User: The target is 3-hydroxylacyl-ACP dehydratase from Desulfovibrio.

Target sequence: MIQPVPVTDLLPHRPPMLLLDALESFSAQAARAVLEVRADNPFLRPNGLLERAAFAEMLAQCFAAGTGACLRAAGQRAPGWGYLAALRDVIVHDDARLGQRLAVTVCLTARLGNIAVVTGEVWCGEKLLASGQIKVFLPEEE

Starting minibinder: MRMIRKRFRGFEAKTFVSDDPRDDYPFVHMTDERGRVVIIYISRDGEVFVNVLRARNEEERERVVEVAREFAREWLRRR

The predicted pose of the binder on its target:
Amino acid sequence: MIQPVPVTDLLPHRPPMLLLDALESFSAQAARAVLEVRADNPFLRPNGLLERAAFAEMLAQCFAAGTGACLRAAGQRAPGWGYLAALRDVIVHDDARLGQRLAVTVCLTARLGNIAVVTGEVWCGEKLLASGQIKVFLPEEE
Amino acid sequence: MRMIRKRFRGFEAKTFVSDDPRDDYPFVHMTDERGRVVIIYISRDGEVFVNVLRARNEEERERVVEVAREFAREWLRRR
């Protein structure tokens, strides 16, 4: 039986920096999450549109939440924190605005030492709002 | 990709670079020995966004933001 997992159980982030509302599905390489664009979103510009960086952060949080969910399901301690290090071809195809409900999908495409290469998309309904690649730096645990 | 570390006003600032011109590295991660954590995002237009992830209270949060903005101004001047 699958149901959305509250992201507060999966991520150390808290409002307003916690952008995601729930993790809807996950696997070892992919995840899907949902959120509503709220008034306290730190990336919300005065004109009601989200800054480009918000989309990159959504992808990063979705990936981290999916990873945490997988480890939790295997009875393991969730990893600490990763750093959103780089963006590649993160493009805003259509702006996101206050009040919209968004879906975020990500896929791990490569692991290069301490770097996870993740691609993803952000959707509002059937409209693609953003897509791109991020690199997340995964420090060694100690 | 390489991590570059720099000390600034009691923080360690970390950023990333690579030889691939298609990568954009708009983030600086700053931490100090007291466990304060702040992320600076610098847009392509030079706009600076400061996100404090860990601080004990509002006074420390304001202090961290001030330090982060000073760092960002110096970073932008050297472009």
């Amino acid at each position: 039986m699958i149901q959305p997992v509250p992201v507060t159980d999966l991520l150390p982030h808290r409002p307003p920096m916690l952008l995601l509302d729930a993790l809807e599905s996950f696997s070892a390489q992919a995840a899907r999450a949902v959120l509503e664009v709220r008034a306290d979103n730190p990336f919300l510009r005065p004109n009601g549109l989200l800054e480009r960086a918000a989309f990159a952060e959504m992808l990063a949080q979705c990936f981290a939440a999916g990873t945490g969910a997988c480890l939790r399901a295997a009875g393991q301690r969730a990893p600490g924190w990763g750093y959103l290090a780089a963006l590649r071809d993160v493009i805003v195809h259509d702006d996101a605005r206050l009040g919209q409900r968004l879906a975020v999908t990500v896929c791990l495409t490569a692991r290069l030492g301490n770097i996870a290469v993740v691609t993803g998309e952000v959707w509002c309904g059937e409209k693609l709002l953003a897509s791109g690649q991020i690199k997340v730096f995964l420090p060694e645990e100690e | 990709m390489r991590m570059i570390r720099k000390r600034f006003r009691g923080f360690e600032a970390k950023t990333f670079v690579s030889d691939d011109p298609r990568d954009d590295y708009p983030f600086v991660h700053m931490t100090d020995e007291r466990g304060r954590v702040v992320i600076i995002y610098i847009s392509r237009d030079g706009e600076v966004f400061v996100n404090v992830l860990r601080a004990r209270n509002e006074e420390e949060r304001e202090r961290v933001v001030e330090v982060a903005r000073e760092f960002a101004r110096e970073w932008l001047r050297r472009r």

Reply: All structures and binding outcomes here are computational estimates, and none has been measured.

User: If we make D20K+R54W, do we lose affinity? Both sit in binder loops, where D20 forms a salt bridge with target R88 and R54 grazes target W81.

Reply: Yes, predicted affinity falls, and no reliable pose emerges. Lysine probably turns attraction to R88 into repulsion, though the pair doesn't isolate that effect.

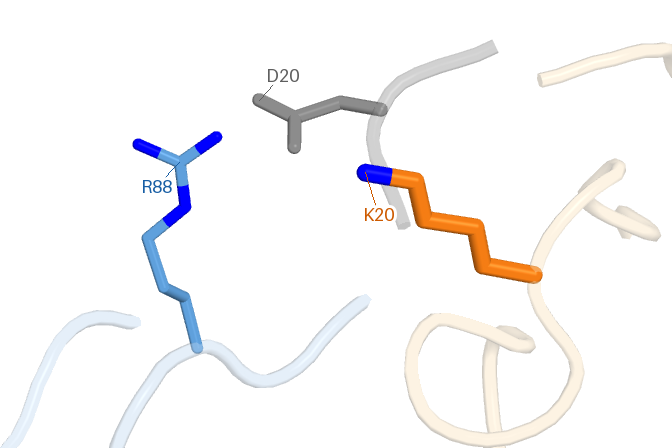
D20K overlaid on the earlier pose near target R88, with the old side chain gray, the new one orange and the target blue. These views use one predicted model apiece and draw its polar contacts as dashes; the text goes by what most predictions agree on, which may be fewer bonds.

User: Is the interaction likely to be reinforced by F16Y+H29M? F16, on the binder's second strand, rests against target A85 and F137. H29, on its third, touches target Y83 and L84 and hydrogen-bonds to the L84 backbone.

Reply: No, likely undermined, with no dependable pose. Methionine cannot replace that hydrogen bond, and tyrosine's hydroxyl may suit the nonpolar patch poorly.

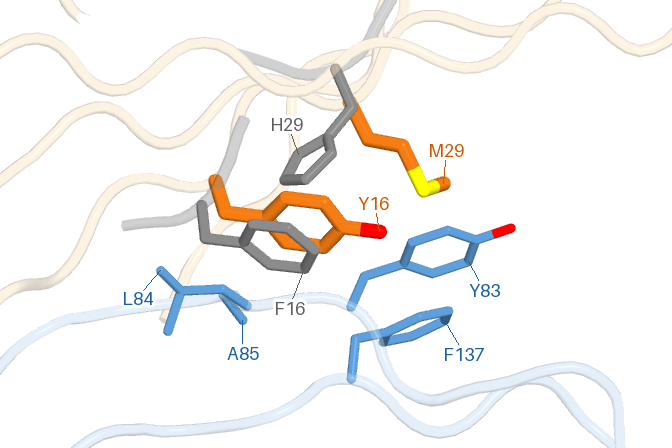
F16Y+H29M with target Y83, L84, A85 and F137.

User: What consequence does H29F+R54W have, replacing that same histidine and the arginine near target W81?

Reply: Essentially none for predicted binding, so the starting design remains the incumbent. F29 still touches target Y83 and L84 without the hydrogen bond, while W54 finds no lasting contact. Aromatic packing may offset the lost bond. Tolerance of R54W here also points toward D20K as the earlier problem.

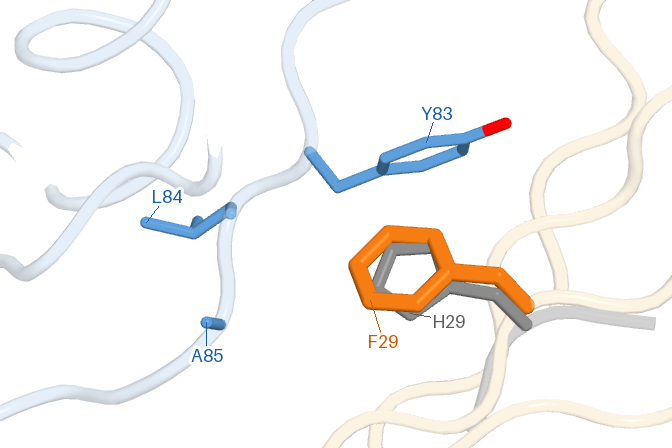
H29F with target Y83, L84 and A85.

User: Is D23W an improvement over the incumbent? This loop aspartate forms salt bridges with target R88 and K135.

Reply: No, it's a predicted step backward, and the binder's placement becomes uncertain. A bulky, neutral ring probably cannot stand in for a carboxylate between those positive charges.

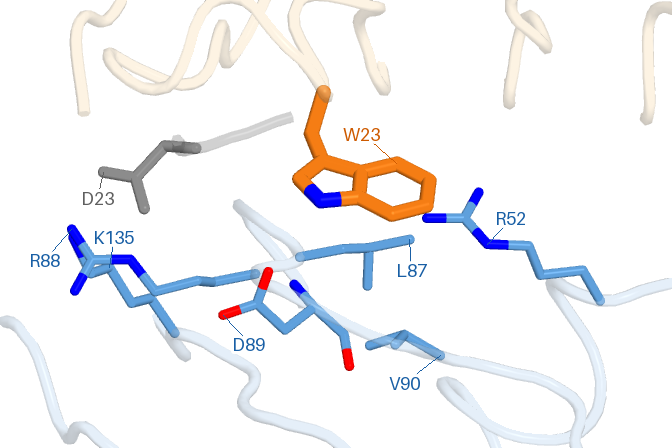
D23W overlaid on the earlier pose near target L87, R88 and K135.

User: Any binding penalty from Y25F? This loop tyrosine lies against target A86.

Reply: None; it's a predicted bonus, and this design becomes the incumbent. F25 keeps the A86 contact, and binder Y41 gains a hydrogen bond to target E51. Shedding the hydroxyl may suit the nonpolar surface around alanine.

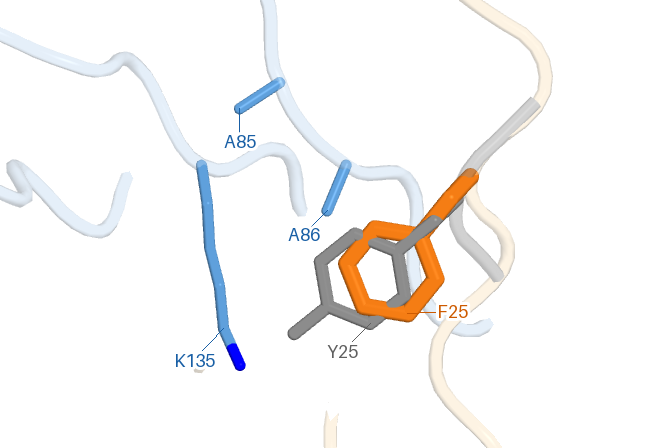
Y25F with target A85, A86 and K135.

User: If we make F49I, do we lose affinity? F49, on the fifth strand, leans on target E51.

Reply: No, predicted affinity is about the same, and the substitution isn't carried forward. I49 shifts to target P42 and F43. Binder H29 and L53 pick up target L84 and H13 respectively, while binder Y41 loses its bond to E51. These changes may cancel out.

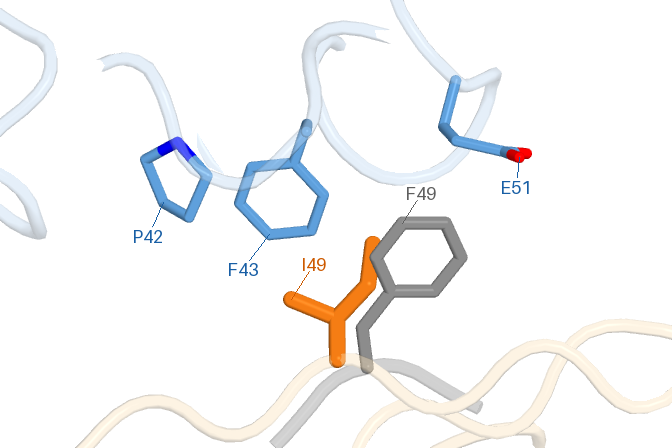
F49I with target P42, F43 and E51.

User: Is F16V likely to reinforce the interaction? It replaces the ring lying against target A85 and F137.

Reply: No, it likely undermines it, leaving no trustworthy pose. Valine suits strands but is probably too short to cover this patch.

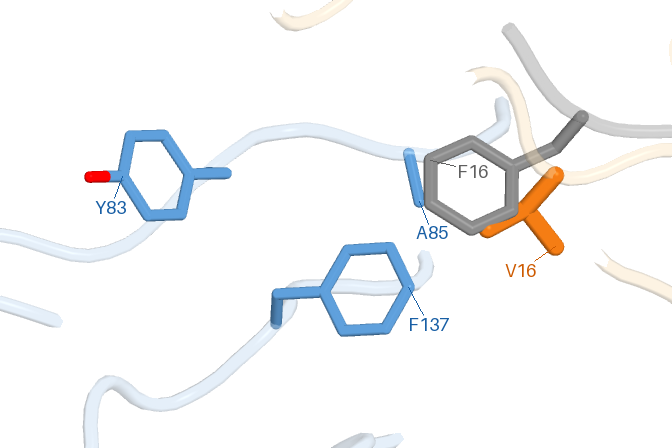
F16V with target Y83, A85 and F137.

User: What does F27V+H29S do to binding? On the third strand, F27 contacts target L84 and L87, while H29 touches target Y83 and bonds to the L84 backbone.

Reply: Binding is predicted to weaken, and the pose is unresolved. Shrinking both side chains probably strips packing from this strand, though their shares can't be separated.

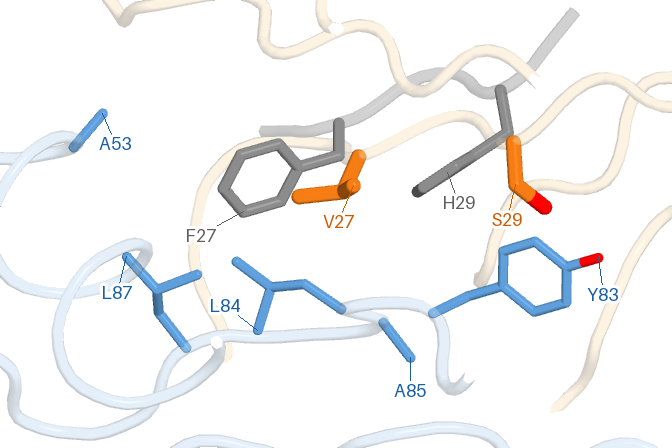
F27V+H29S with target Y83, L84 and L87.

User: Does M3A+N51H improve on the incumbent? M3, on the first strand, meets target F137, and N51, on the fifth, meets target M17.

Reply: No, it's a large predicted step backward, with no credible pose. Alanine may leave a gap at F137, or histidine may crowd M17, or both.

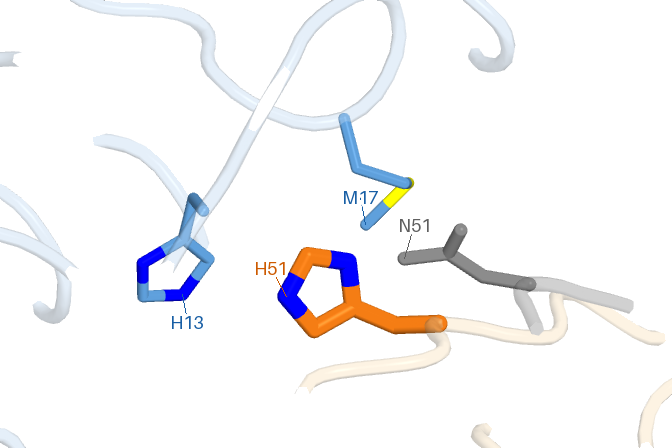
N51H with target H13 and M17.

User: Any penalty from K14L? This second-strand lysine only brushes target Y83.

Reply: None; predicted binding improves, and K14L joins Y25F in the incumbent. L14 settles against Y83, plausibly because leucine offers the ring a better nonpolar partner. Binder R36 also gains contact with Y83 and a hydrogen bond to the target's G82 backbone, and binder D23 now touches target A86.

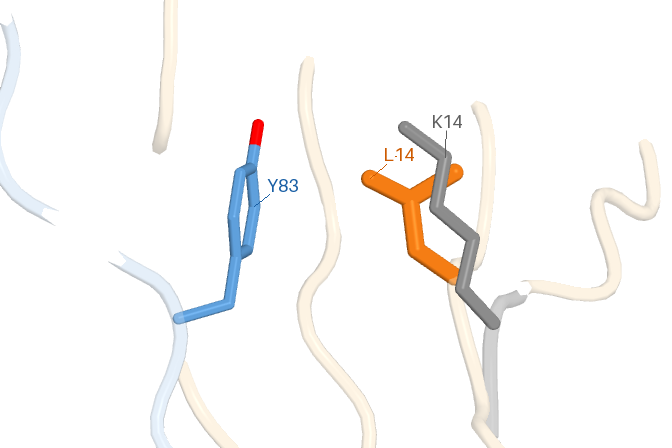
K14L with target Y83.

User: If we make D24L+F27Q, do we lose affinity? Loop residue D24 shares a backbone-to-backbone hydrogen bond with target L87, and F27 covers target L84 and L87.

Reply: Yes, predicted affinity falls sharply. L24 keeps the backbone bond, while Q27 touches L84 and bonds to its backbone but leaves L87. Binder H29 loses its own bond to L84, and binder M1 loses target A85 and I115. New contacts from binder Y41 and F49 to target E57 and F43 don't compensate. Glutamine may be too polar for these leucines, though D24L could contribute.

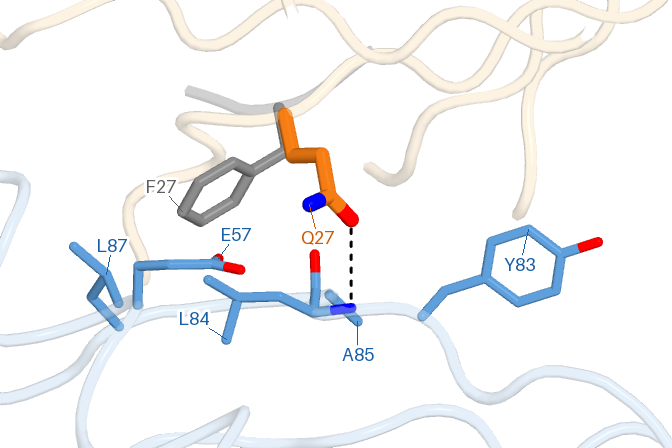
F27Q with target E57, L84 and L87.

User: Is F49I likely to reinforce the interaction now that K14L is present? F49 still rests on target E51.

Reply: No, here it likely undermines it. I49 touches target F43 and E51, but binder R36 loses target G82 and Y83, and binder D23 loses target A86. Those contacts arrived with K14L, which may explain why a previously neutral substitution now has a cost.

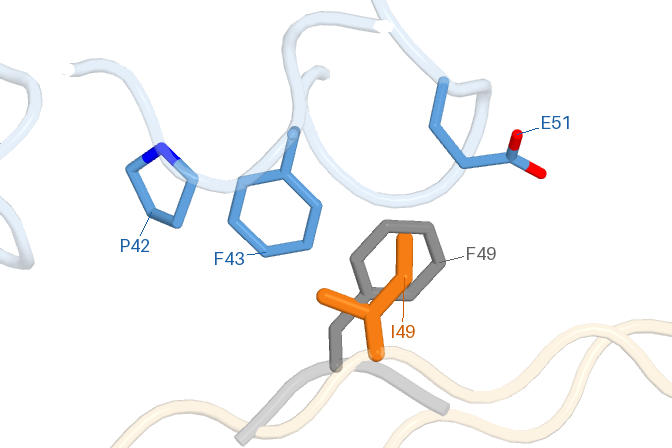
F49I with target P42, F43 and E51.

User: What consequence does F27V have alone, removing the ring from target L84 and L87?

Reply: Modelled binding becomes weaker. V27 reaches target L84 and A85 but not L87. Binder F25 and P26 lose target A86 and L87 respectively, and binder R36 loses its bond to target G82. The large ring probably helps seat the neighboring loop.

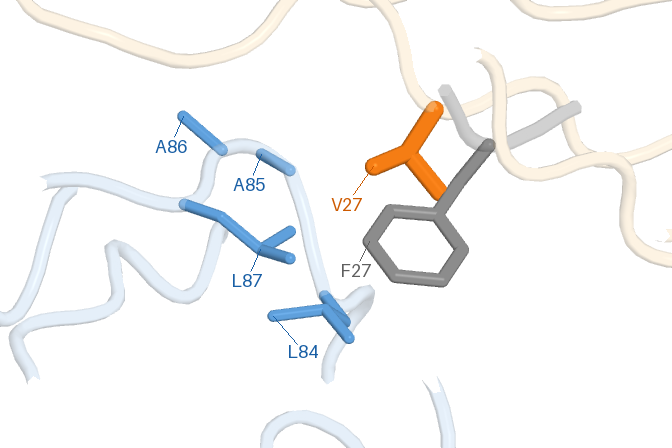
F27V with target L84, A85, A86 and L87.

User: Is D24T+E62R an improvement? D24 bonds through its backbone to target L87, while E62, in the binder's helix, has no persistent target contact.

Reply: Yes, a predicted improvement, and both enter the incumbent. T24 keeps the backbone bond, and R62 has no stable contact either. Binder M3 gains target Y83, while binder Y41 gains target F43 and a hydrogen bond to the target's A53 backbone. The substituted residues' own contacts don't explain the gain, and neither can be credited alone.

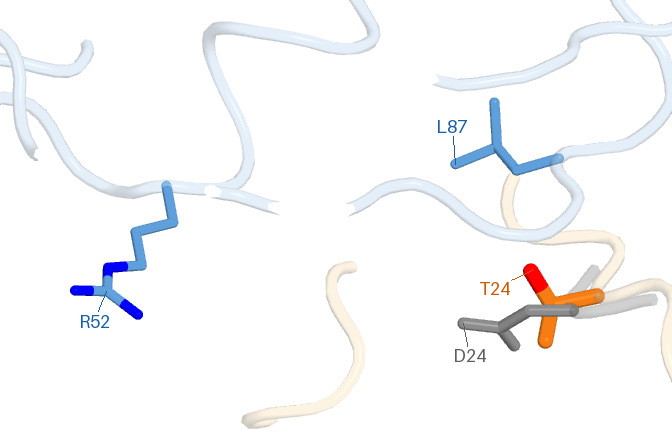
D24T with target R52 and L87.

User: Any penalty from F49I+N51V? F49 now spans target M17, F43 and E51, and N51 also touches M17.

Reply: Yes, a large predicted penalty. I49 loses M17, although V51 touches target M17, P42 and F43, and binder L53 also reaches M17. Binder M1 and M3 lose target A85 and Y83 respectively, and binder Y41 loses its bond to target A53. The branched side chains may gain local packing by shifting the rest of the sheet.

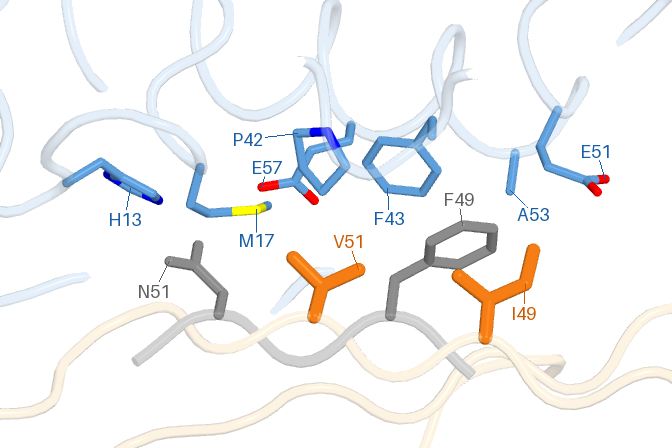
F49I+N51V with target M17, P42, F43 and E51.

User: If we make F27V+N51V, do we lose affinity? F27 now contacts target L84, A85 and L87, and N51 meets target M17.

Reply: Yes, computed affinity drops steeply. V27 retains only L84, and V51 trades M17 for target P42 and F43. Binder Y41 switches its hydrogen bond from target A53 to E57, and binder L53 reaches M17, but binder M3 and H29 lose packing against target Y83 and L84 respectively. F27V was already unfavorable alone, and N51V may add to the damage.

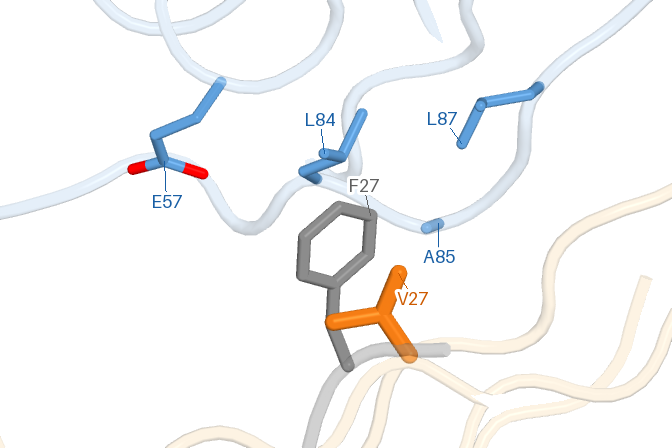
F27V with target E57, L84, A85 and L87.

User: Which design comes out best?

Reply: Y25F+K14L+D24T+E62R, which has a confidently modelled interface and is predicted to bind far better than the start.

Its sequence: MRMIRKRFRGFEALTFVSDDPRDTFPFVHMTDERGRVVIIYISRDGEVFVNVLRARNEEERRRVVEVAREFAREWLRRR

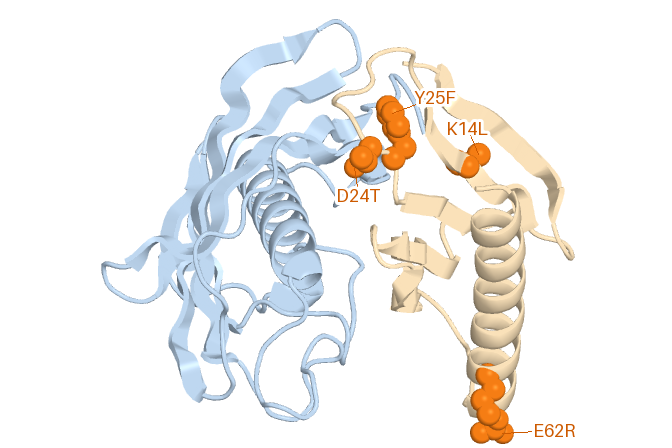
The final complex, with the target pale blue, the binder pale orange and the substituted side chains as orange spheres.

User: What does this target want from a binder?

Reply: The predictions favor nonpolar cover over the target's Y83 to L87 stretch and nearby F137. On the binder, that means leucine at 14 and phenylalanine at 16, 25 and 27. Histidine at 29 adds a hydrogen bond, though phenylalanine appears tolerated. Binder position 24 pairs with the target through its backbone, with threonine favored alongside E62R.

They also favor aspartates at binder 23 and probably 20, facing the target's positive R88 and K135 patch, and phenylalanine at binder 49 against target M17, F43 and E51.

They argue against removing those acids or shrinking the rings at 16, 27 and 49. Binder M3 and N51 are safest retained, although they were changed only in pairs. New local contacts bring no predicted benefit when the rest of the interface slips.